# Minibinder edits against a YkgJ family cysteine cluster protein

A phenylalanine set between acidic residues on a helix marks this site on the target, the YkgJ family cysteine cluster protein of Chroococcus sp. FPU101. The binder is a helical minibinder of 67 residues. All structures and outcomes here are computed predictions, untested by experiment.

Target sequence: MMETWQCAKQCGACCHLDPQERPDLEDYLSHDELEQYLGMVGNDGWCVNFDQLTRQCQIYDSRPRFCCVKPDTFEQMYQISPSEFNEFAIDCCRQQITGVYGENSPEMKRYNQVIKTTR

Starting binder: PPSERVRRIFRRLRRGLKFLIRRNPGIDAEEIVASMAELLARQGDLTRREYEAVVELMLAYARELRR

The two are predicted to dock like this:
């Protein structure tokens, strides 16, 4: 069964913005984007727009470029072709979930289930 | 010696290069680097000297990963 990247609802891993966990952030973002990113980081390392009770981004439909998992964005940032995007994006999400919640977390198990469900 | 700009671009590309090298053991490292370098060249913001230096760093890293 082929795995297809999907955002797992109420996961929240991508909203954990703590710069100490992302030491090469300035290599990927323009100066203005880096300023925007750092302004979004709350005191606990979580994005100020992330509602930790509902596990939902309050600005989901208007997210900055660096919060969007899209083929053209990844091509520009990582030089990964659209044909490699699916597997690369899954790898990135798994790494983020591992760092935030752990490799054996319920969030990882849910994510792995979501990407096996073709939609 | 490579400039700071060249090293910064290389650091940005390392993650994708490592991923592609490890997921494609049957494809020559040089071929993978060439594919990524083509995408980089399309962005058009590097001098030829900078581009060649980035490619050289990518090749060295890809070969190290394949040992």
């Amino acid at each position: 069964m082929m795995e297809t990247w999907q955002c797992a609802k109420q996961c929240g891993a991508c909203c954990h913005l703590d710069p100490q966990e992302r030491p090469d952030l300035e290599d990927y973002l323009s100066h203005d984007e880096l300023e925007q990113y750092l302004g979004m980081v709350g005191n606990d390392g979580w994005c100020v727009n992330f509602d930790q009770l509902t596990r939902q981004c309050q600005i989901y439909d208007s997210r900055p470029r660096f919060c969007c998992v899209k083929p053209d964005t990844f091509e520009q940032m990582y030089q990964i072709s659209p044909s490699e995007f699916n597997e690369f994006a899954i790898d990135c999400c798994r790494q983020q979930i591992t760092g935030v919640y752990g490799e054996n977390s319920p969030e990882m198990k849910r994510y792995n289930q979501v990407i096996k469900t073709t939609r | 010696p490579p400039s700071e700009r060249v090293r910064r671009i290389f650091r940005r590309l390392r993650r994708g290069l490592k991923f592609l090298i490890r997921r494609n053991p049957g494809i020559d490292a040089e071929e993978i680097v060439a594919s990524m370098a083509e995408l980089l060249a399309r962005q058009g913001d590097l001098t030829r000297r900078e581009y060649e230096a980035v490619v050289e760093l990518m090749l060295a890293y890809a070969r190290e990963l394949r040992r």

The phenylalanine is target F88. At the start, R15 and F19 of binder helix 1 rest against it, while R8, R11 and R12 of the same helix gather around target D27. Binder helix 2 lies over the loop carrying target Q79. Each step edits the running best, initially the starting binder, and is compared with it.

Step 1. In the event of R12Q, affinity for the target is predicted to decrease. Binder R12 lies against target D27, Y28 and M77, and hydrogen-bonds to Q79 and the backbone of Q76 and M77. Glutamine contacts only target D27 and Y28, which suggests that it is too short to bridge both patches in this pose. The edit is dropped.

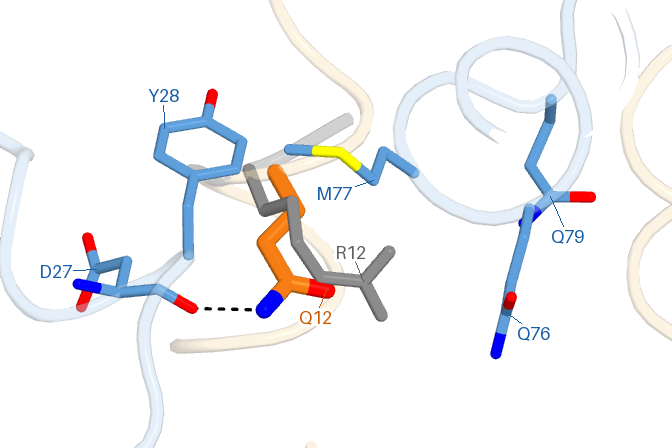
R12Q beside target D27, Y28, Q76, M77 and Q79, with the old side chain gray, the new one orange and target residues blue. Here and below, any dashes link polar atoms that lie close in one sampled model; some don't hold up in repeat predictions, and the text doesn't count them.

Step 2. If L13A is engineered into this binder, the target is expected to find it an essentially unchanged partner. The helix 1 leucine leans on target Q79, whereas alanine only grazes Y78 and Q79. Hydrogen bonds from binder R12 and Q43 to the target backbone also disappear, at no evident cost. The running best keeps L13.

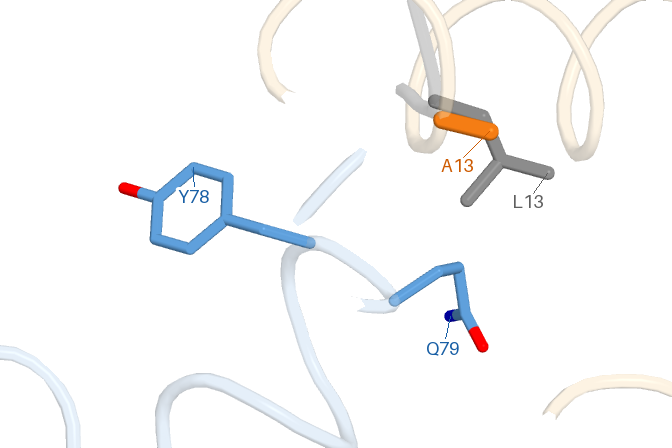
L13A beside target Y78 and Q79.

Step 3. With L40A in place, the target is predicted to be engaged about as well as by the running best. Alanine at this helix 2 position gives up most of leucine's contact with target Q79, and binder R12 loses its bonds to the target backbone. Binder Q43 gains contacts with target E75, Q76 and Q79, which may compensate. The edit is not kept.

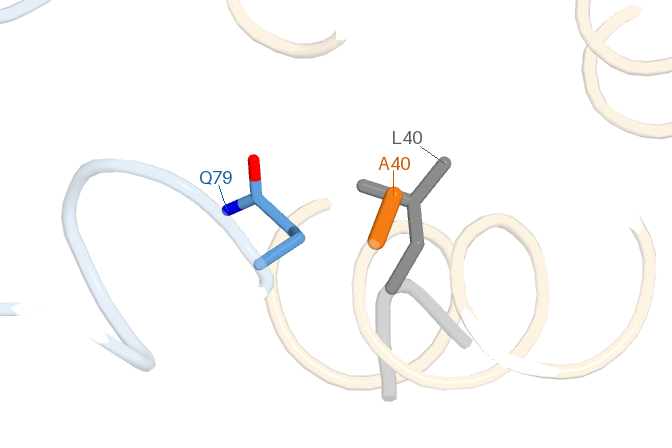
L40A beside target Q79.

Step 4. All told, the G16A variant is modelled to bind the target much as before. Glycine in helix 1 scarcely reaches the target, while alanine's methyl group meets the rings of target Y78 and F88. Alanine also generally suits a helix better, but neither feature brings a clear gain here, so G16 stays.

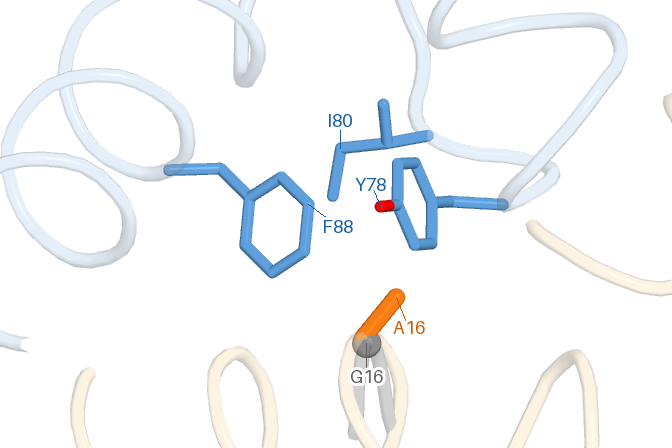
G16A among target Y78, I80 and F88.

Step 5. R12V is expected to leave the binder holding the target less tightly. The variant cannot be placed reliably, so its contacts are unknown. Short, nonpolar valine could not replace arginine's hydrogen bonds to target Q76, M77 and Q79, a plausible reason for the decline. The edit is discarded.

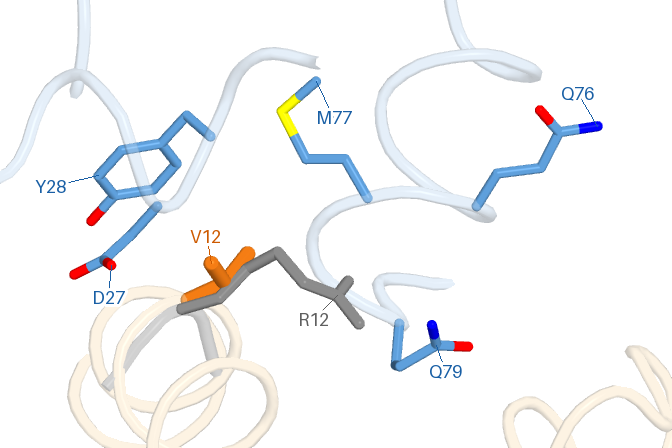
R12V with target D27, Y28, Q76, M77 and Q79.

Step 6. If L13A+G16A+L39V is made, the binder is predicted to bind the target far better. Binder A13 retains contact with target Q79, and binder A16 fits against target Y78, I80 and F88. On helix 2, V39 touches target E75, Q79 and S81, as leucine does. Binder R8 gains hydrogen bonds to the backbone of target D27 and L29, and binder R14 forms a salt bridge with target D24, while bonds to the backbone of target Q76 and M77 are lost. The reshaped face may let the helices settle differently. Both alanines are neutral singly and L39V is untested alone, so the credit belongs to the combination, which becomes the running best.

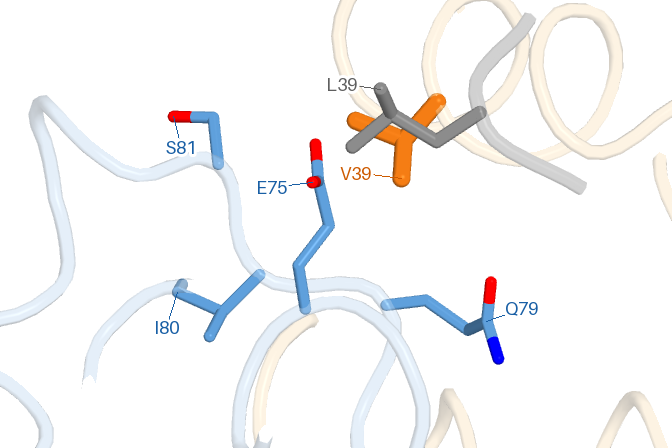
L39V beside target E75, Q79, I80 and S81.

Step 7. In the event of R8S+R11L+R15N, predicted affinity falls sharply. On helix 1, S8 loses arginine's hydrogen bonds to the backbone of target E26, D27 and L29, and binder L11 touches target D27 without a salt bridge. Binder N15 hardly reaches target F88 and no longer contacts C92 or Q95. Removing long, positive side chains from opposite an acidic surface is the likely cause, though no single edit can be blamed. All three arginines stay.

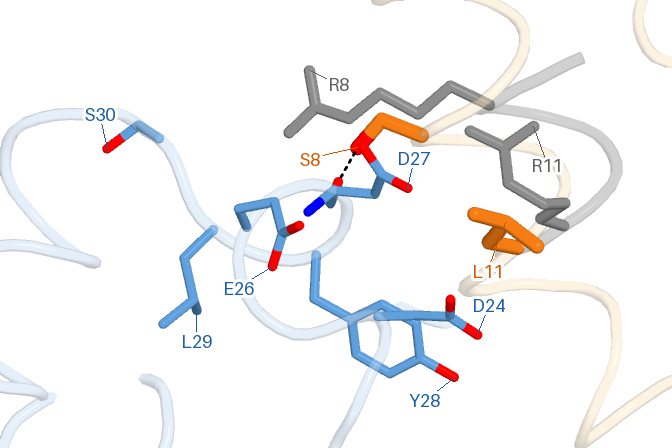
R8S+R11L near target D24, E26, D27, Y28 and L29.

Step 8. If R14E is engineered into this binder, the target is expected to find it a looser partner. The salt bridge from helix 1 to target D24 vanishes, and glutamate finds no lasting contact, probably because like charges repel. Binder R8 also loses its bonds to the backbone of target D27 and L29. R14 is retained.

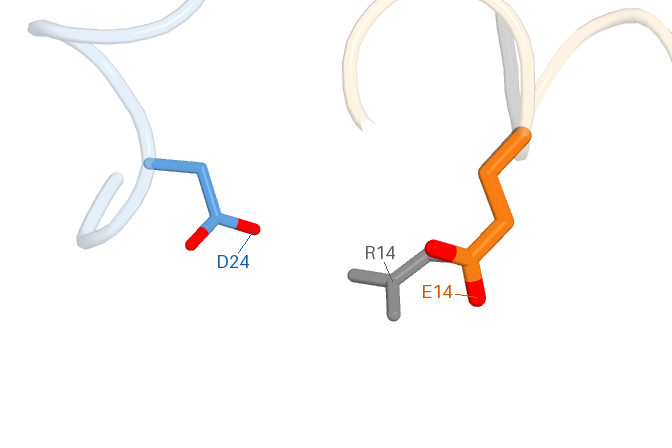
R14E beside target D24.

Step 9. With R11E in place, the target is predicted to be engaged worse than by the running best. Glutamate still touches target D27 but cannot form arginine's salt bridge. Binder R7 pairs with D27 instead, yet binder R8 loses bonds to the target backbone and binder R14 parts from target D24. Negative charge again appears to unsettle this stretch of helix 1, and the edit is dropped.

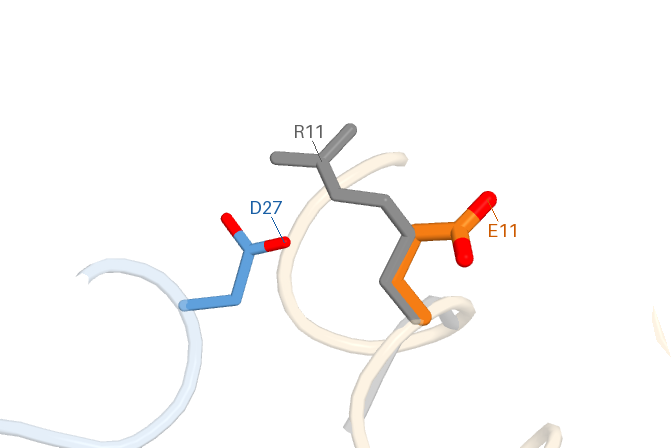
R11E beside target D27.

Step 10. All told, the R8Y+R11K+L40A variant shows about the same computed binding. Binder Y8 loses the hydrogen bonds to the target backbone, K11 touches target D27 without a salt bridge, and binder A40 only brushes target Q79. Binder R14 picks up a salt bridge to target D27, and binder R12 regains its bond to target Q76. The positive residues may cover for one another, although opposing effects of the edits could also cancel. The running best is unchanged.

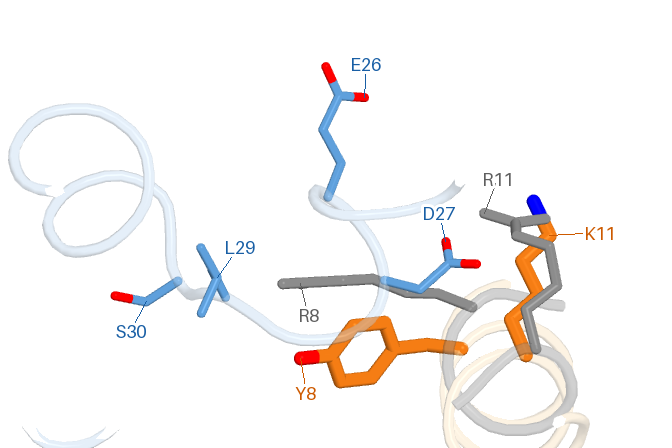
R8Y+R11K near target E26, D27, L29 and S30.

Step 11. R12Q is predicted to leave the binder holding the target more tightly. In the running best, R12 merely rests against target D27 and Y28, lacking the hydrogen bonds it makes in the starting binder. Glutamine bonds to both the backbone of target D27 and target Q79. The reversal from step 1 suggests that the edits of step 6 bring both partners within glutamine's reach and leave arginine less to contribute. R12Q is carried forward.

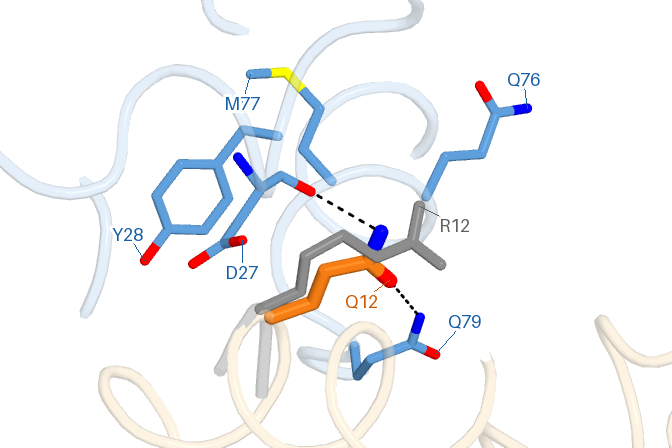
R12Q among target D27, Y28, Q76, M77 and Q79.

Step 12. If V39I is made, the binder is expected to bind the target worse. Isoleucine keeps valine's contacts with target E75, Q79 and S81 and adds I80, but binder Q43 loses a hydrogen bond to the backbone of target E75. The extra bulk may nudge helix 2 out of place, which would also fit the replacement of leucine in step 6. V39 stays.

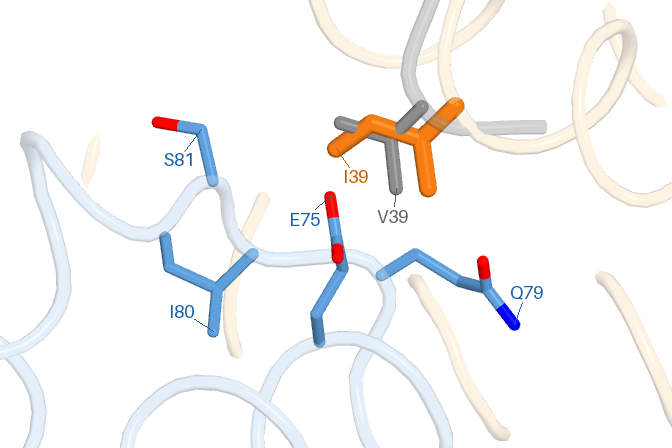
V39I beside target E75, Q79, I80 and S81.

Step 13. In the event of L40A, affinity for the target is predicted to increase. As in step 3, alanine largely withdraws from target Q79, and the only new contact is a distant one between binder R23 and target E87. The contacts do not explain why an edit that is neutral in the starting binder helps here. This variant becomes the running best.

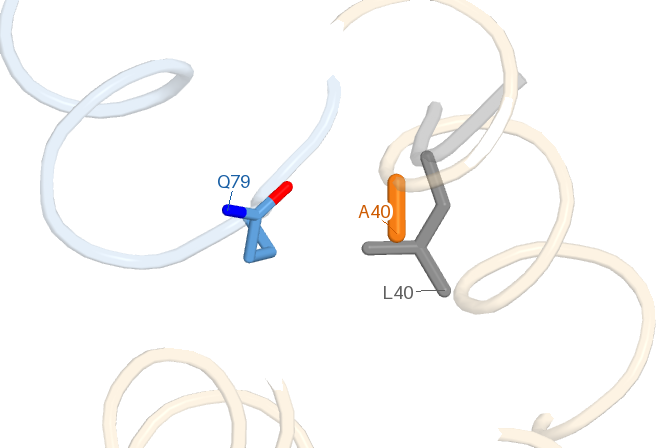
L40A next to target Q79.

Step 14. If F19N is engineered into this binder, the target is expected to find it a far looser partner. The F19 ring on helix 1 lies across target E87, F88 and D91, whereas the asparagine variant has no dependable bound arrangement. A small polar amide presumably cannot replace that broad nonpolar surface. F19 is retained.

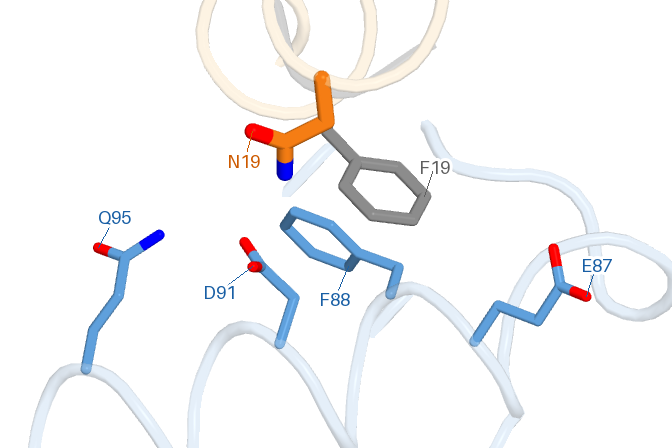
F19N, laid onto the earlier design's pose, with target E87, F88, D91 and Q95.

Step 15. With L20A in place, the target is modelled as less well engaged than by the running best. Leucine on helix 1 rests against target E84, while alanine makes no consistent contact. Binder R15 and A16 also lose touch with target C92 and I80, respectively, despite small gains on helix 2. Leucine's bulk may steady this part of helix 1, and it stays.

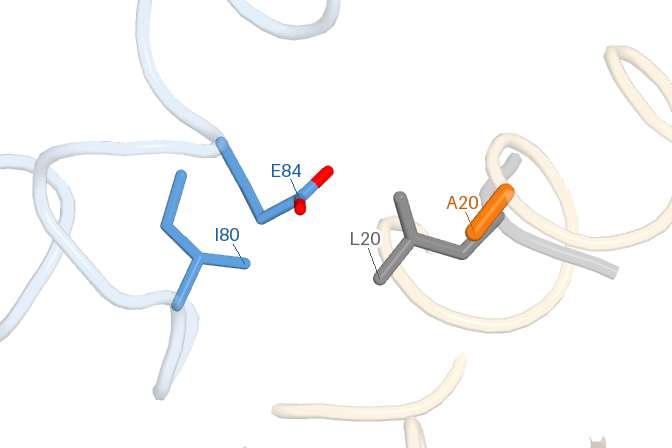
L20A beside target I80 and E84.

Step 16. All told, the R23K variant is predicted to bind the target about equally well. Arginine near the end of helix 1 forms a salt bridge with target E87, and lysine holds no stable contact. The pair may be worth little because it lies at the rim, where water competes for charges. The edit is not adopted.

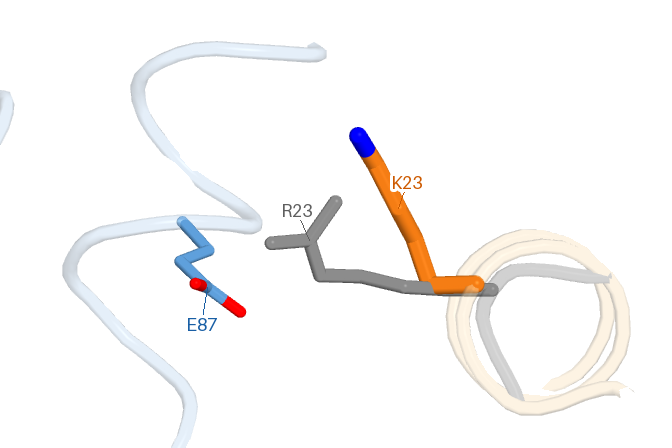
R23K beside target E87.

The overall best is the design from step 13, carrying R12Q+L13A+G16A+L39V+L40A. It is predicted to bind far better than the starting binder, and its interface is modelled with confidence.

Final binder: PPSERVRRIFRQARRALKFLIRRNPGIDAEEIVASMAEVAARQGDLTRREYEAVVELMLAYARELRR

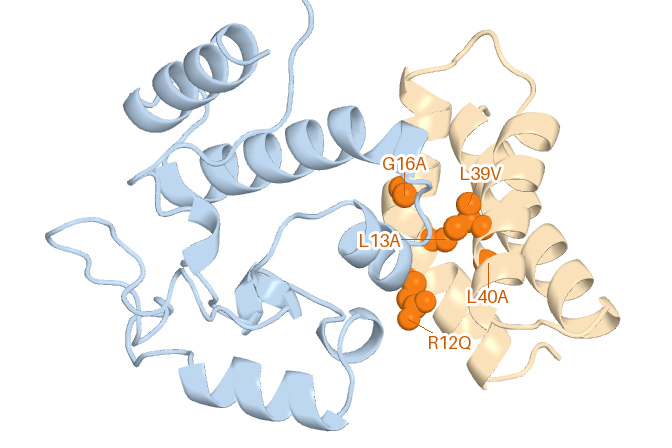
The final complex, with the target pale blue, the binder pale orange and side chains that differ from the start as orange spheres.

Around target F88, the predictions favor an aromatic ring at binder position 19 and a bulky nonpolar side chain at 20, with binder R15 alongside reaching target Q95. Opposite target D24 and D27, they favor positive charge at binder positions 14 and 11. Binder R8 and R15 are edited only in groups, so their individual worth is uncertain, while the R23 salt bridge appears dispensable.

Around target Q79, the predictions favor a compact binder face of A13, A16 and V39, introduced together. Only on that background do a hydrogen-bonding Q12 and a small A40 show a benefit. The choices to avoid on the binder are glutamate at 11 or 14, valine at 12, isoleucine at 39, small replacements at 19 or 20, and removal of the arginines at 8, 11 and 15 all at once.